Engineer: The target is a thioredoxin-like fold domain-containing protein from the Bacteroidota/Chlorobiota group: MKIQIELQHFIGCPNSPILIESVKKAIKDLGNITYHEVIVDSNEKAKKLKFRGSPTLLINGEDFENQPEPDNPALACRYYLEGLPTVDQIKSRILEP

The starting antibody Fv, numbered sequentially along each chain, is: VH: EVTLKESGPALVKPTQTLTLTCTFSGFSLSDSAIAVGWIRQPPGKALEWLANIYASDQKTYNPSLKNRLTISKDTSKNQVVLTMTNMDPVDTATYYCARWDSYNGEVWGQGTMVTVSS VL: DIQMTQSPSSLSASVGDRVTITCLASEDINNGVAWYQQKPGKAPKLLIYAASRLQSGVPSRFSGSGSGTDYTLTISSLQPEDFATYYCQQQFTILWTFGGGTKVEIK

Predicted complex (target, then binder):
């Protein structure tokens, strides 16, 4: 079964390249991964996606921090209280049953 | 190699409309991972962001200037155009265009000086 | 709108000095800050993004730190080529704003 990894972000968000790099490093030697990026560039798209802010990492459709879908999605950076997901954290989440 | 170059009039009279063109190479605005925008800097003063345009044709504007600004693109010509209405001497500045992406960071043009005076 | 208050507005320093420049954001921007160097007649050059990440090709004497609303650019040992104006920029929202700048001059 392939694991679906989606990274949602807007261009110019300073955290986007950091998280993209961490995800790519985490999956580099893993098989059975489908990875894609979604550019969120309009309020309509943010609403359609129920965007949690930039960047957002979904693994099999589930938010990495288990944050709920927001009522009023907005085109802004996402607040990461504990910092961005690390390479090791992403690997661990992918490898969990 | 990514390059951007600003062009437009060096002198504009008060109340006139300024039209600036950013001509770029090494990338295309058909690429969804790309945004192009404008920043200005009055002589000896701080930078001020003006507007961005995306491959999707989504546009963002500095809220304090939004009623004076229009940004557009011509993807086939590799150009982005900024229009600013009702120019005033306080709008005298160097105007830069720049490109942002999700991977390679940002690249700035050399800037073009626009003077607003009678 | 998120305002960036940069201090000092100017400073004088000698080659070899440690230089510290600060930016205060009007609200928590969660490391969504970049630092730029600008020399006269030139476009700004990105030094630091995401508060502490060094842009490729930037010397390691430049570093960024901070969290929440308070951010700092540090030059550990000032070099002759570092005399320039420095700007912070918040990138936490798509409505970007810059600090007022800090001019670093030779003493």
């Amino acid at each position: 079964m392939k694991i679906q990894i989606e990274l949602q972000h807007f261009i110019g968000c300073p955290n986007s390249p950091i998280l993209i790099e961490s995800v790519k490093k985490a999956i580099k030697d893993l098989g059975n991964i489908t990875y894609h990026e979604v550019i969120v560039d309009s309020n309509e798209k943010a609403k359609k996606l129920k965007f949690r802010g930039s960047p957002t990492l979904l693994i099999n459709g589930e938010d990495f921090e288990n944050q709920p879908e927001p009522d009023n999605p907005a085109l802004a950076c996402r607040y990461y209280l504990e910092g961005l997901p690390t390479v090791d954290q992403i690997k661990s989440r992918i490898l969990e049953p | 190699e990514v390059t951007l170059k600003e062009s437009g009039p060096a002198l504009v009279k008060p109340t006139q409309t300024l039209t600036l063109t950013c001509t770029f190479s090494g990338f295309s605005l058909s690429d969804s991972a790309i945004a192009v925008g404008w920043i200005r800097q009055p002589p000896g003063k701080a930078l001020e962001w003006l507007a961005n345009i995306y491959a999707s044709d989504q546009k963002t504007y500095n809220p304090s200037l939004k009623n004076r600004l229009t940004i557009s693109k011509d993807t086939s010509k590799n150009q982005v155009v900024l229009t600013m209405t009702n120019m005033d001497p306080v709008d005298t500045a160097t105007y830069y265009c720049a490109r942002w992406d999700s991977y390679n960071g940002e690249v700035w043009g050399q800037g073009t000086m626009v003077t607003v005076s009678s | 709108d998120i305002q960036m208050t940069q201090s000092p507005s100017s400073l004088s320093a000698s080659v070899g000095d440690r230089v510290t420049i600060t930016c205060l954001a009007s609200e928590d921007i969660n490391n969504g800050v970049a630092w730029y160097q600008q020399k006269p007649g030139k476009a700004p050059k990105l030094l630091i993004y995401a508060a502490s990440r060094l842009q490729s090709g930037v010397p390691s004497r430049f570093s960024g730190s901070g969290s929440g609303t308070d951010y700092t650019l540090t030059i550990s040992s000032l070099q002759p080529e570092d005399f320039a104006t420095y700007y912070c920029q918040q990138q936490f929202t798509i409505l970007w704003t810059f600090g007022g700048g800090t001019k670093v001059e030779i003493k």

Analyst: All structures and binding outcomes here are computed predictions, not measurements.

Engineer: The first trial is H:S56->H in CDR-H2, with H: and L: marking the binder's heavy and light chains. Does it gain or lose affinity against the start, our working design?

Analyst: The start has no reliable placement on the target, so the serine's contacts are unknown. The variant is predicted to lose affinity. Its placement is also uncertain, which leaves no structural explanation.

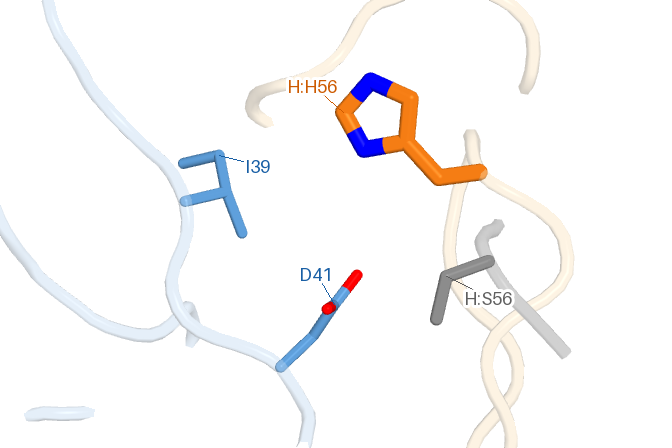
H:S56->H near target I39 and D41, with the old side chain gray, the new one orange and target residues blue. These views use one predicted model apiece and draw its polar contacts as dashes; the description keeps to bonds found in a majority of the models.

Engineer: Should H:S102->M, in CDR-H3, bind any worse or better than the working design?

Analyst: This serine's partners are unknown too. The prediction is worse binding. Methionine replaces a small hydroxyl side chain with a long, nonpolar one, but without a dependable complex I can't say which difference matters.

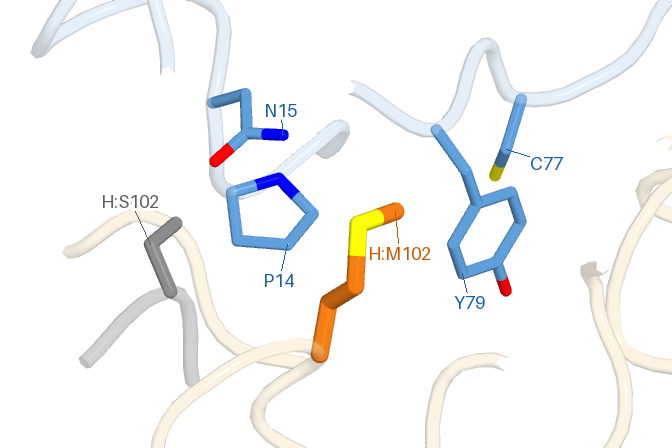
H:S102->M near target P14, N15, C77 and Y79, with the old binder overlaid on the new pose.

Engineer: Were the binder to carry H:Q58->R in CDR-H2, how would it fare?

Analyst: The glutamine has no contacts I can trust, and the variant is expected to fare worse than the working design. Arginine adds length and positive charge, and the binding geometry stays unresolved.

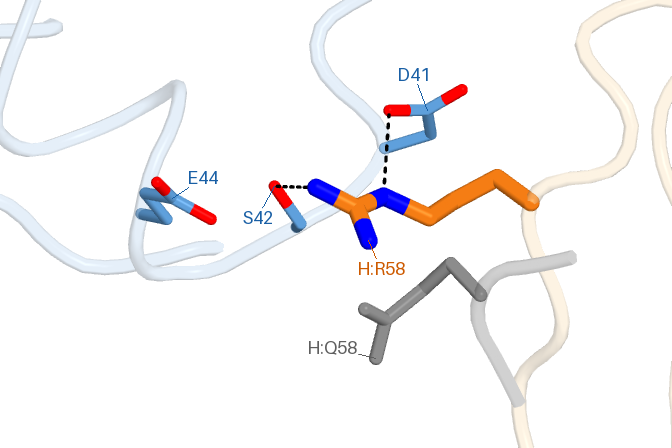
H:Q58->R near target D41, S42 and E44.

Engineer: I'm deciding whether to order H:S56->K. Does it bind better or worse?

Analyst: The serine's role is still unclear, and predicted binding drops, again without a credible placement. Both histidine and lysine lose here, which may mean the position favors a small side chain.

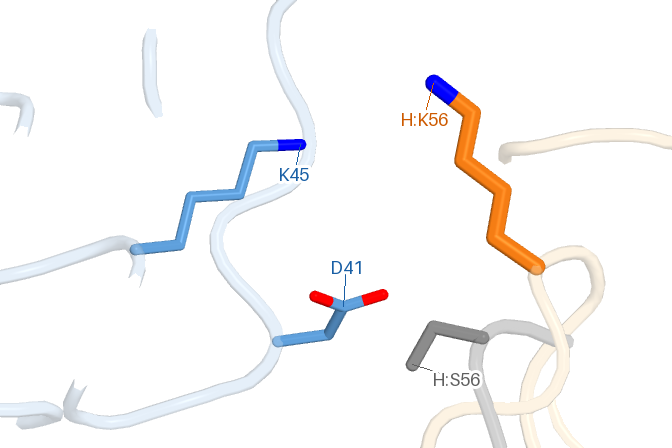
H:S56->K near target D41 and K45.

Engineer: Would H:Q58->S bind more weakly or more strongly than the working design, where the glutamine's partners are unknown?

Analyst: More strongly, by the prediction, and the complex now takes a credible shape. H:S58 hydrogen-bonds to target D41 and rests against it. A short side chain probably puts its hydroxyl at a suitable distance from the carboxylate, where glutamine and arginine may overreach. This becomes the working design.

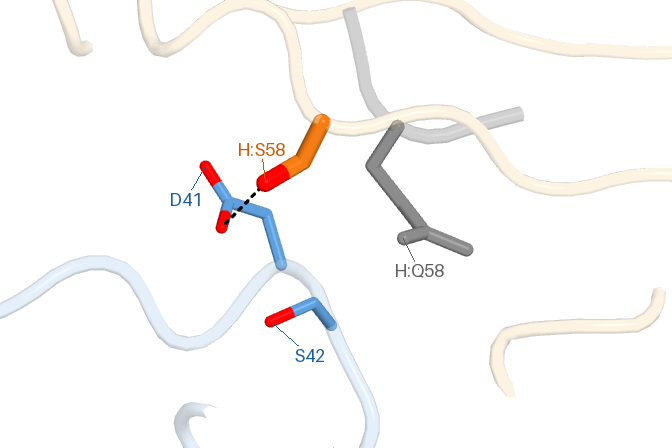
H:Q58->S near target D41 and S42.

Engineer: Explain whether H:A33->R, in CDR-H1, gains or loses affinity.

Analyst: The alanine only grazes target I11. Predicted affinity is roughly conserved. The arginine forms a salt bridge with target E37, and H:Y103 also comes to lie against E37. The cost of stripping water from the charges may cancel the benefit of pairing them. The working design keeps alanine.

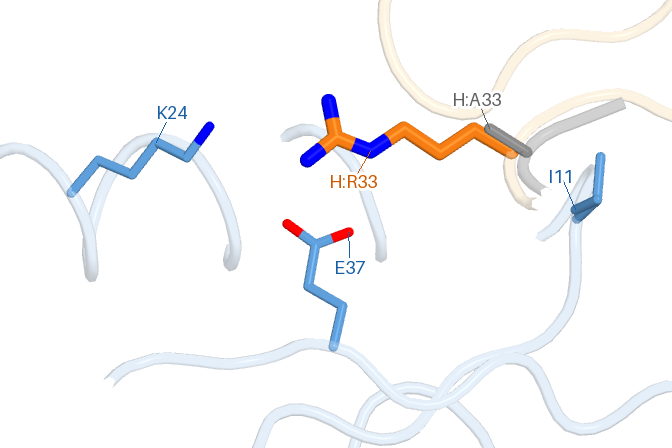
H:A33->R near target I11, K24 and E37.

Engineer: We're choosing which designs to keep. Should L:I94->R, in CDR-L3, bind worse or better?

Analyst: The isoleucine nestles against target F10, D41 and L75. The variant is predicted to bind far worse, and it no longer has a reliable placement. F10 and L75 offer a greasy surface that suits a branched hydrocarbon and probably accommodates a long, charged side chain poorly, even with D41 nearby. Isoleucine stays.

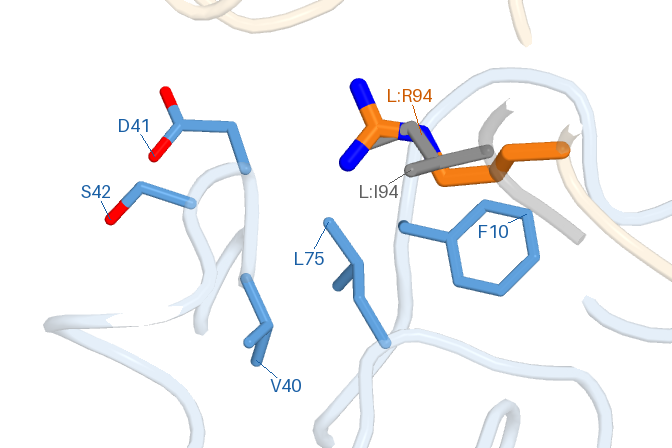
L:I94->R near target F10, V40, D41, S42 and L75.

Engineer: How would the binder fare with L:G32->F in CDR-L1?

Analyst: The glycine makes only glancing contact with target P14. The variant is expected to fare better. The new ring lies against target P14, C77 and R78, although L:N30 loses its hydrogen bond to the R78 backbone. Filling the space that glycine leaves open seems to outweigh that loss, and aromatic rings generally sit well on proline. The edit joins H:Q58->S in the working design.

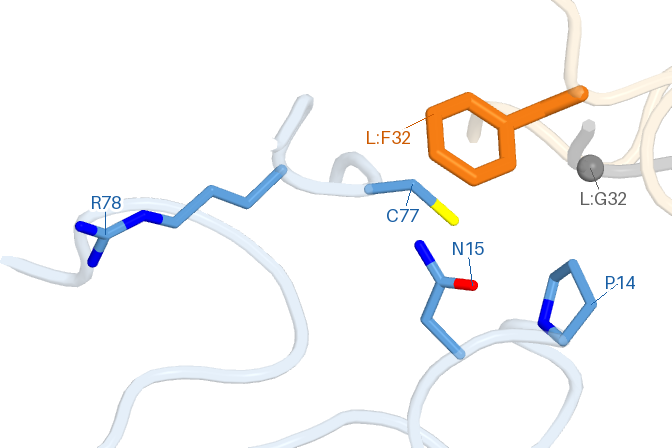
L:G32->F near target P14, N15, C77 and R78.

Engineer: Before I order H:S32->E, in CDR-H1, does it bind better or worse?

Analyst: The serine just brushes target I11 and I39. Predicted binding is about the same. Glutamate brushes the same residues and finds no charged partner on the target, so it seems to add little. The edit isn't carried forward.

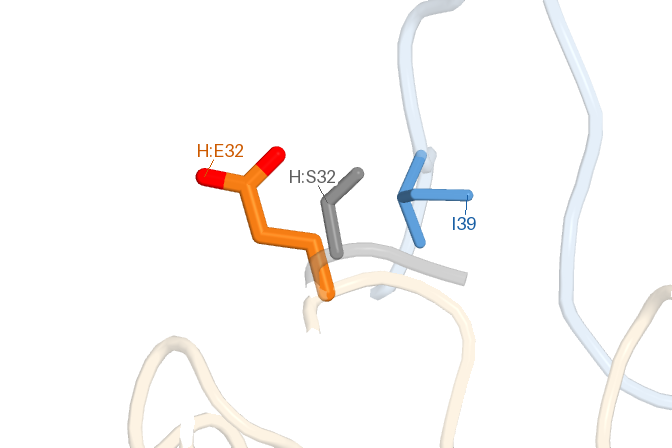
H:S32->E near target I39.

Engineer: Would H:S58->N make binding weaker or stronger?

Analyst: The serine sits against target D41 and hydrogen-bonds to it. The two designs are predicted to be roughly equal. Asparagine keeps both interactions, which supports the idea that a compact hydrogen-bond donor suits this position better than the longer glutamine or arginine. The working design retains serine.

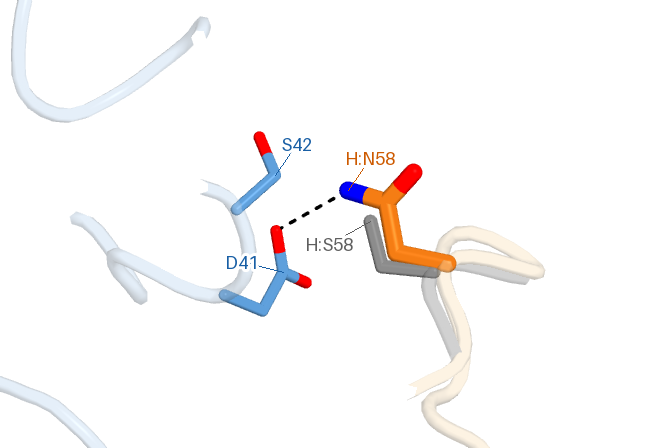
H:S58->N near target D41 and S42.

Engineer: Does H:Y103->Q, in CDR-H3, gain or lose affinity?

Analyst: The tyrosine leans on target I20 and hydrogen-bonds to target K24 and E37. Modelled affinity is about unchanged. Glutamine keeps the I20 contact without those hydrogen bonds, so they may be worth little overall, perhaps because water serves the charged groups equally well. Tyrosine remains.

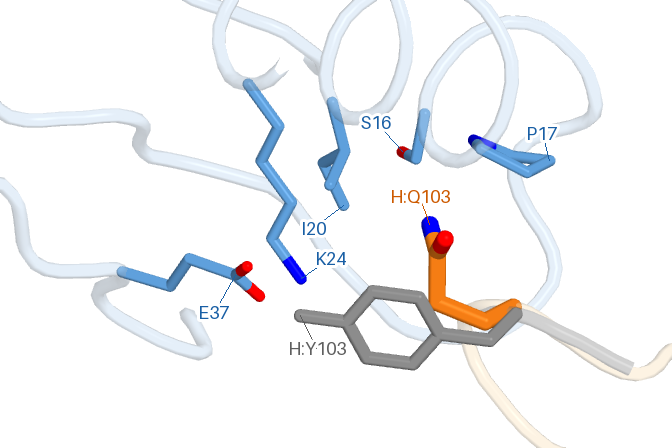
H:Y103->Q near target S16, P17, I20, K24 and E37.

Engineer: Should we expect H:A33->L to bind worse than the working design, or better?

Analyst: The alanine lightly touches target I11 and I39 in this design. The prediction is worse binding, even though leucine makes fuller contact with I39. That contact doesn't explain the drop. Possibly a bulky, purely nonpolar group is unwelcome near target E37, where arginine is tolerated.

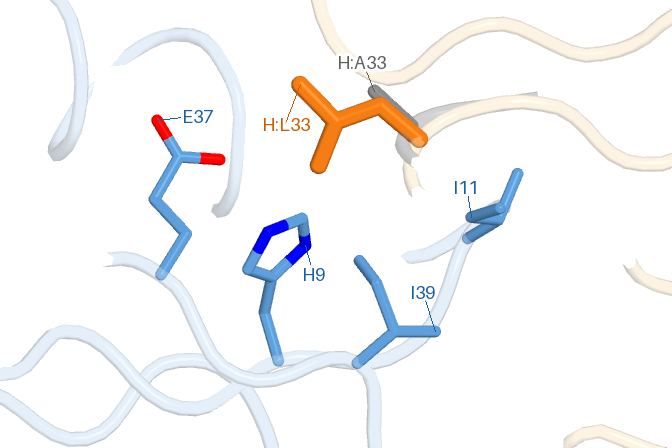
H:A33->L near target H9, I11, E37 and I39.

Engineer: Were the binder to carry H:S32->R, how would it compare?

Analyst: The serine only skims target I11 and I39. The variant is expected to fare far worse. Arginine skims the same residues, so the contacts don't account for the loss. Since glutamate is tolerated, positive charge or arginine's greater bulk may be responsible, but that is a guess.

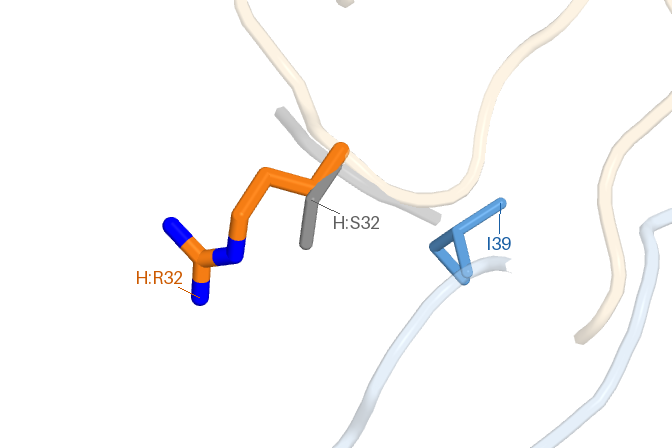
H:S32->R near target I39.

Engineer: I'm weighing an order for H:A33->H. Is its binding better or worse?

Analyst: The alanine has just its faint contact with target I11 and I39. Predicted binding improves. Histidine itself only grazes I11, and the gains appear in CDR-H3: H:S102 now touches and hydrogen-bonds to target H9, while H:Y103 settles against target E37. The compact, polar ring may act indirectly by positioning that loop. The working design takes this edit.

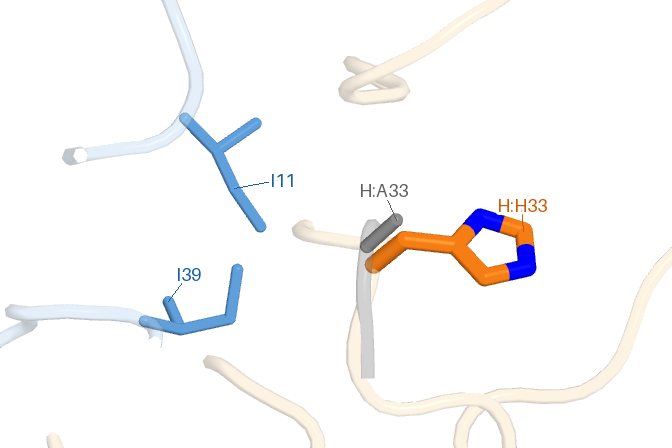
H:A33->H near target I11 and I39.

Engineer: Would H:D101->E, in CDR-H3, bind more weakly or more strongly?

Analyst: The aspartate scarcely reaches target I11. Binding is computed to be weaker. Glutamate's contact with I11 is just as slight. H:H33 now meets target E37 and hydrogen-bonds to it, but H:S102 no longer lies snugly against target H9. The extra methylene may shift the loop at a cost the new bond doesn't repay. Aspartate stays.

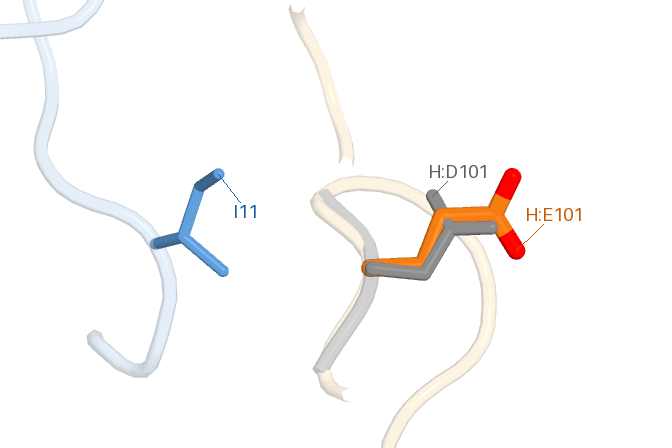
H:D101->E near target I11.

Engineer: Explain whether L:F32->L gains or loses affinity.

Analyst: The phenylalanine covers target P14, C77 and R78. The variant is predicted to lose affinity. Leucine holds P14 and C77 but misses R78. Elsewhere, L:A50 comes away from P14, and H:S102 loses its packing and hydrogen bond with target H9. The broad, flat ring may help seat both chains, so it stays.

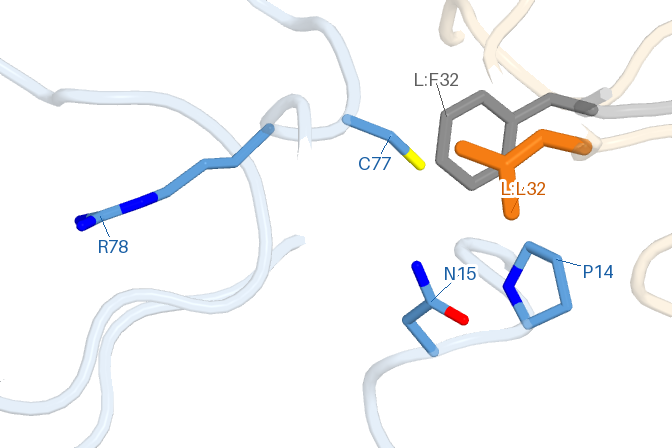
L:F32->L near target P14, N15, C77 and R78.

Engineer: With H:H33 now beside it, should H:S32->E bind any worse or better than the working design?

Analyst: The serine still has only marginal contact with target I11 and I39. The prediction is again about the same. Glutamate is equally marginal, and L:R53 loses its contact with target I18 at no evident cost. The working design is unchanged.

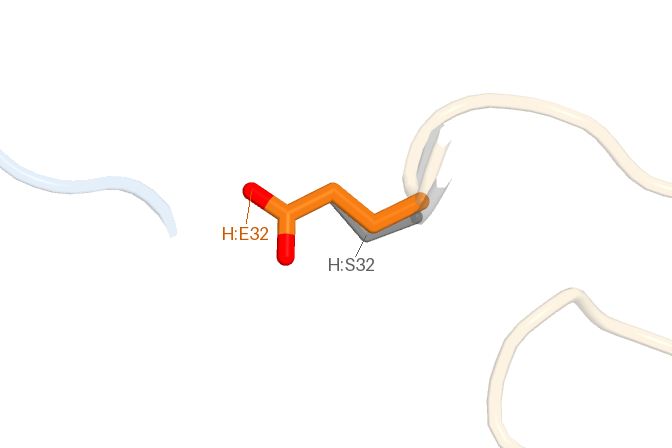
H:S32->E, with no target residue close enough to be drawn.

Engineer: How would the binder fare with H:H33->Y?

Analyst: The histidine just grazes target I11. The variant is expected to fare far worse. Tyrosine makes only light contact with target I11 and I39, while H:S102 loses its packing against target H9 and H:Y103 its packing against target E37. Those contacts arrive with histidine, so the larger ring probably disturbs the CDR-H3 arrangement that histidine supports.

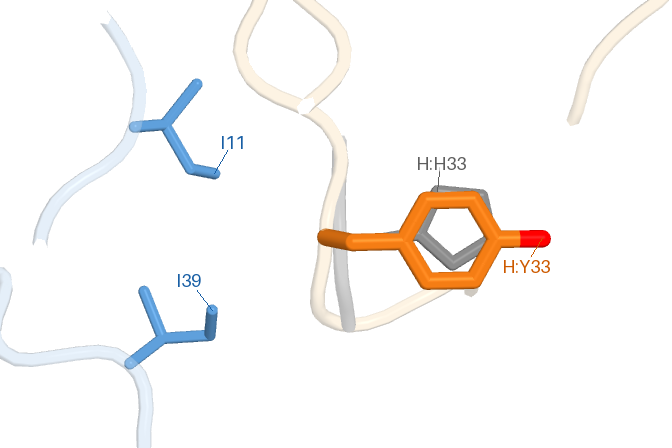
H:H33->Y near target I11 and I39.

Engineer: Which design is best overall?

Analyst: The one carrying H:Q58->S, L:G32->F and H:A33->H. It is predicted to bind far better than the start, with moderate confidence in its modelled interface. Its sequence is: VH: EVTLKESGPALVKPTQTLTLTCTFSGFSLSDSHIAVGWIRQPPGKALEWLANIYASDSKTYNPSLKNRLTISKDTSKNQVVLTMTNMDPVDTATYYCARWDSYNGEVWGQGTMVTVSS VL: DIQMTQSPSSLSASVGDRVTITCLASEDINNFVAWYQQKPGKAPKLLIYAASRLQSGVPSRFSGSGSGTDYTLTISSLQPEDFATYYCQQQFTILWTFGGGTKVEIK

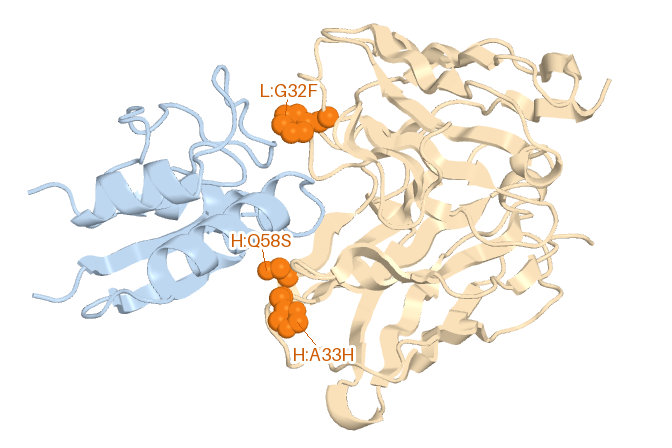
The whole final complex, with the target pale blue, the binder pale orange and side chains that differ from the start as orange spheres.

Engineer: What does this target want from a binder?

Analyst: The predictions favor nonpolar coverage of the target's loops by the light chain. An aromatic ring at L:32 spans target P14, C77 and R78 and does better than glycine or leucine, with L:Y49, L:A50 and L:Q91 also gathered around P14. L:I94 supplies a hydrophobic side chain for target F10 and L75. Backbone hydrogen bonds join L:I94 to target L75 and L:F92 to target C77, though no trial isolates their value.

On the heavy chain, the predictions favor short hydrogen-bond donors facing target D41: serine at H:56, and serine or asparagine at H:58. H:A35 and H:Y54 cover target I11. Histidine is preferred at H:33, apparently for helping H:S102 meet target H9 and H:Y103 meet target E37. H:103 also rests on target I20 and tolerates glutamine, at least with alanine at H:33.

The predictions argue against arginine at L:94 or H:32 and tyrosine at H:33 most of all. They also disfavor leucine at H:33, glutamate at H:101 and, on less certain structures, methionine at H:102 and large side chains at H:56 or H:58. An added salt bridge or hydrogen bond doesn't by itself improve predicted binding, so the favored side chains are those that fit their own site while keeping the neighboring loops seated.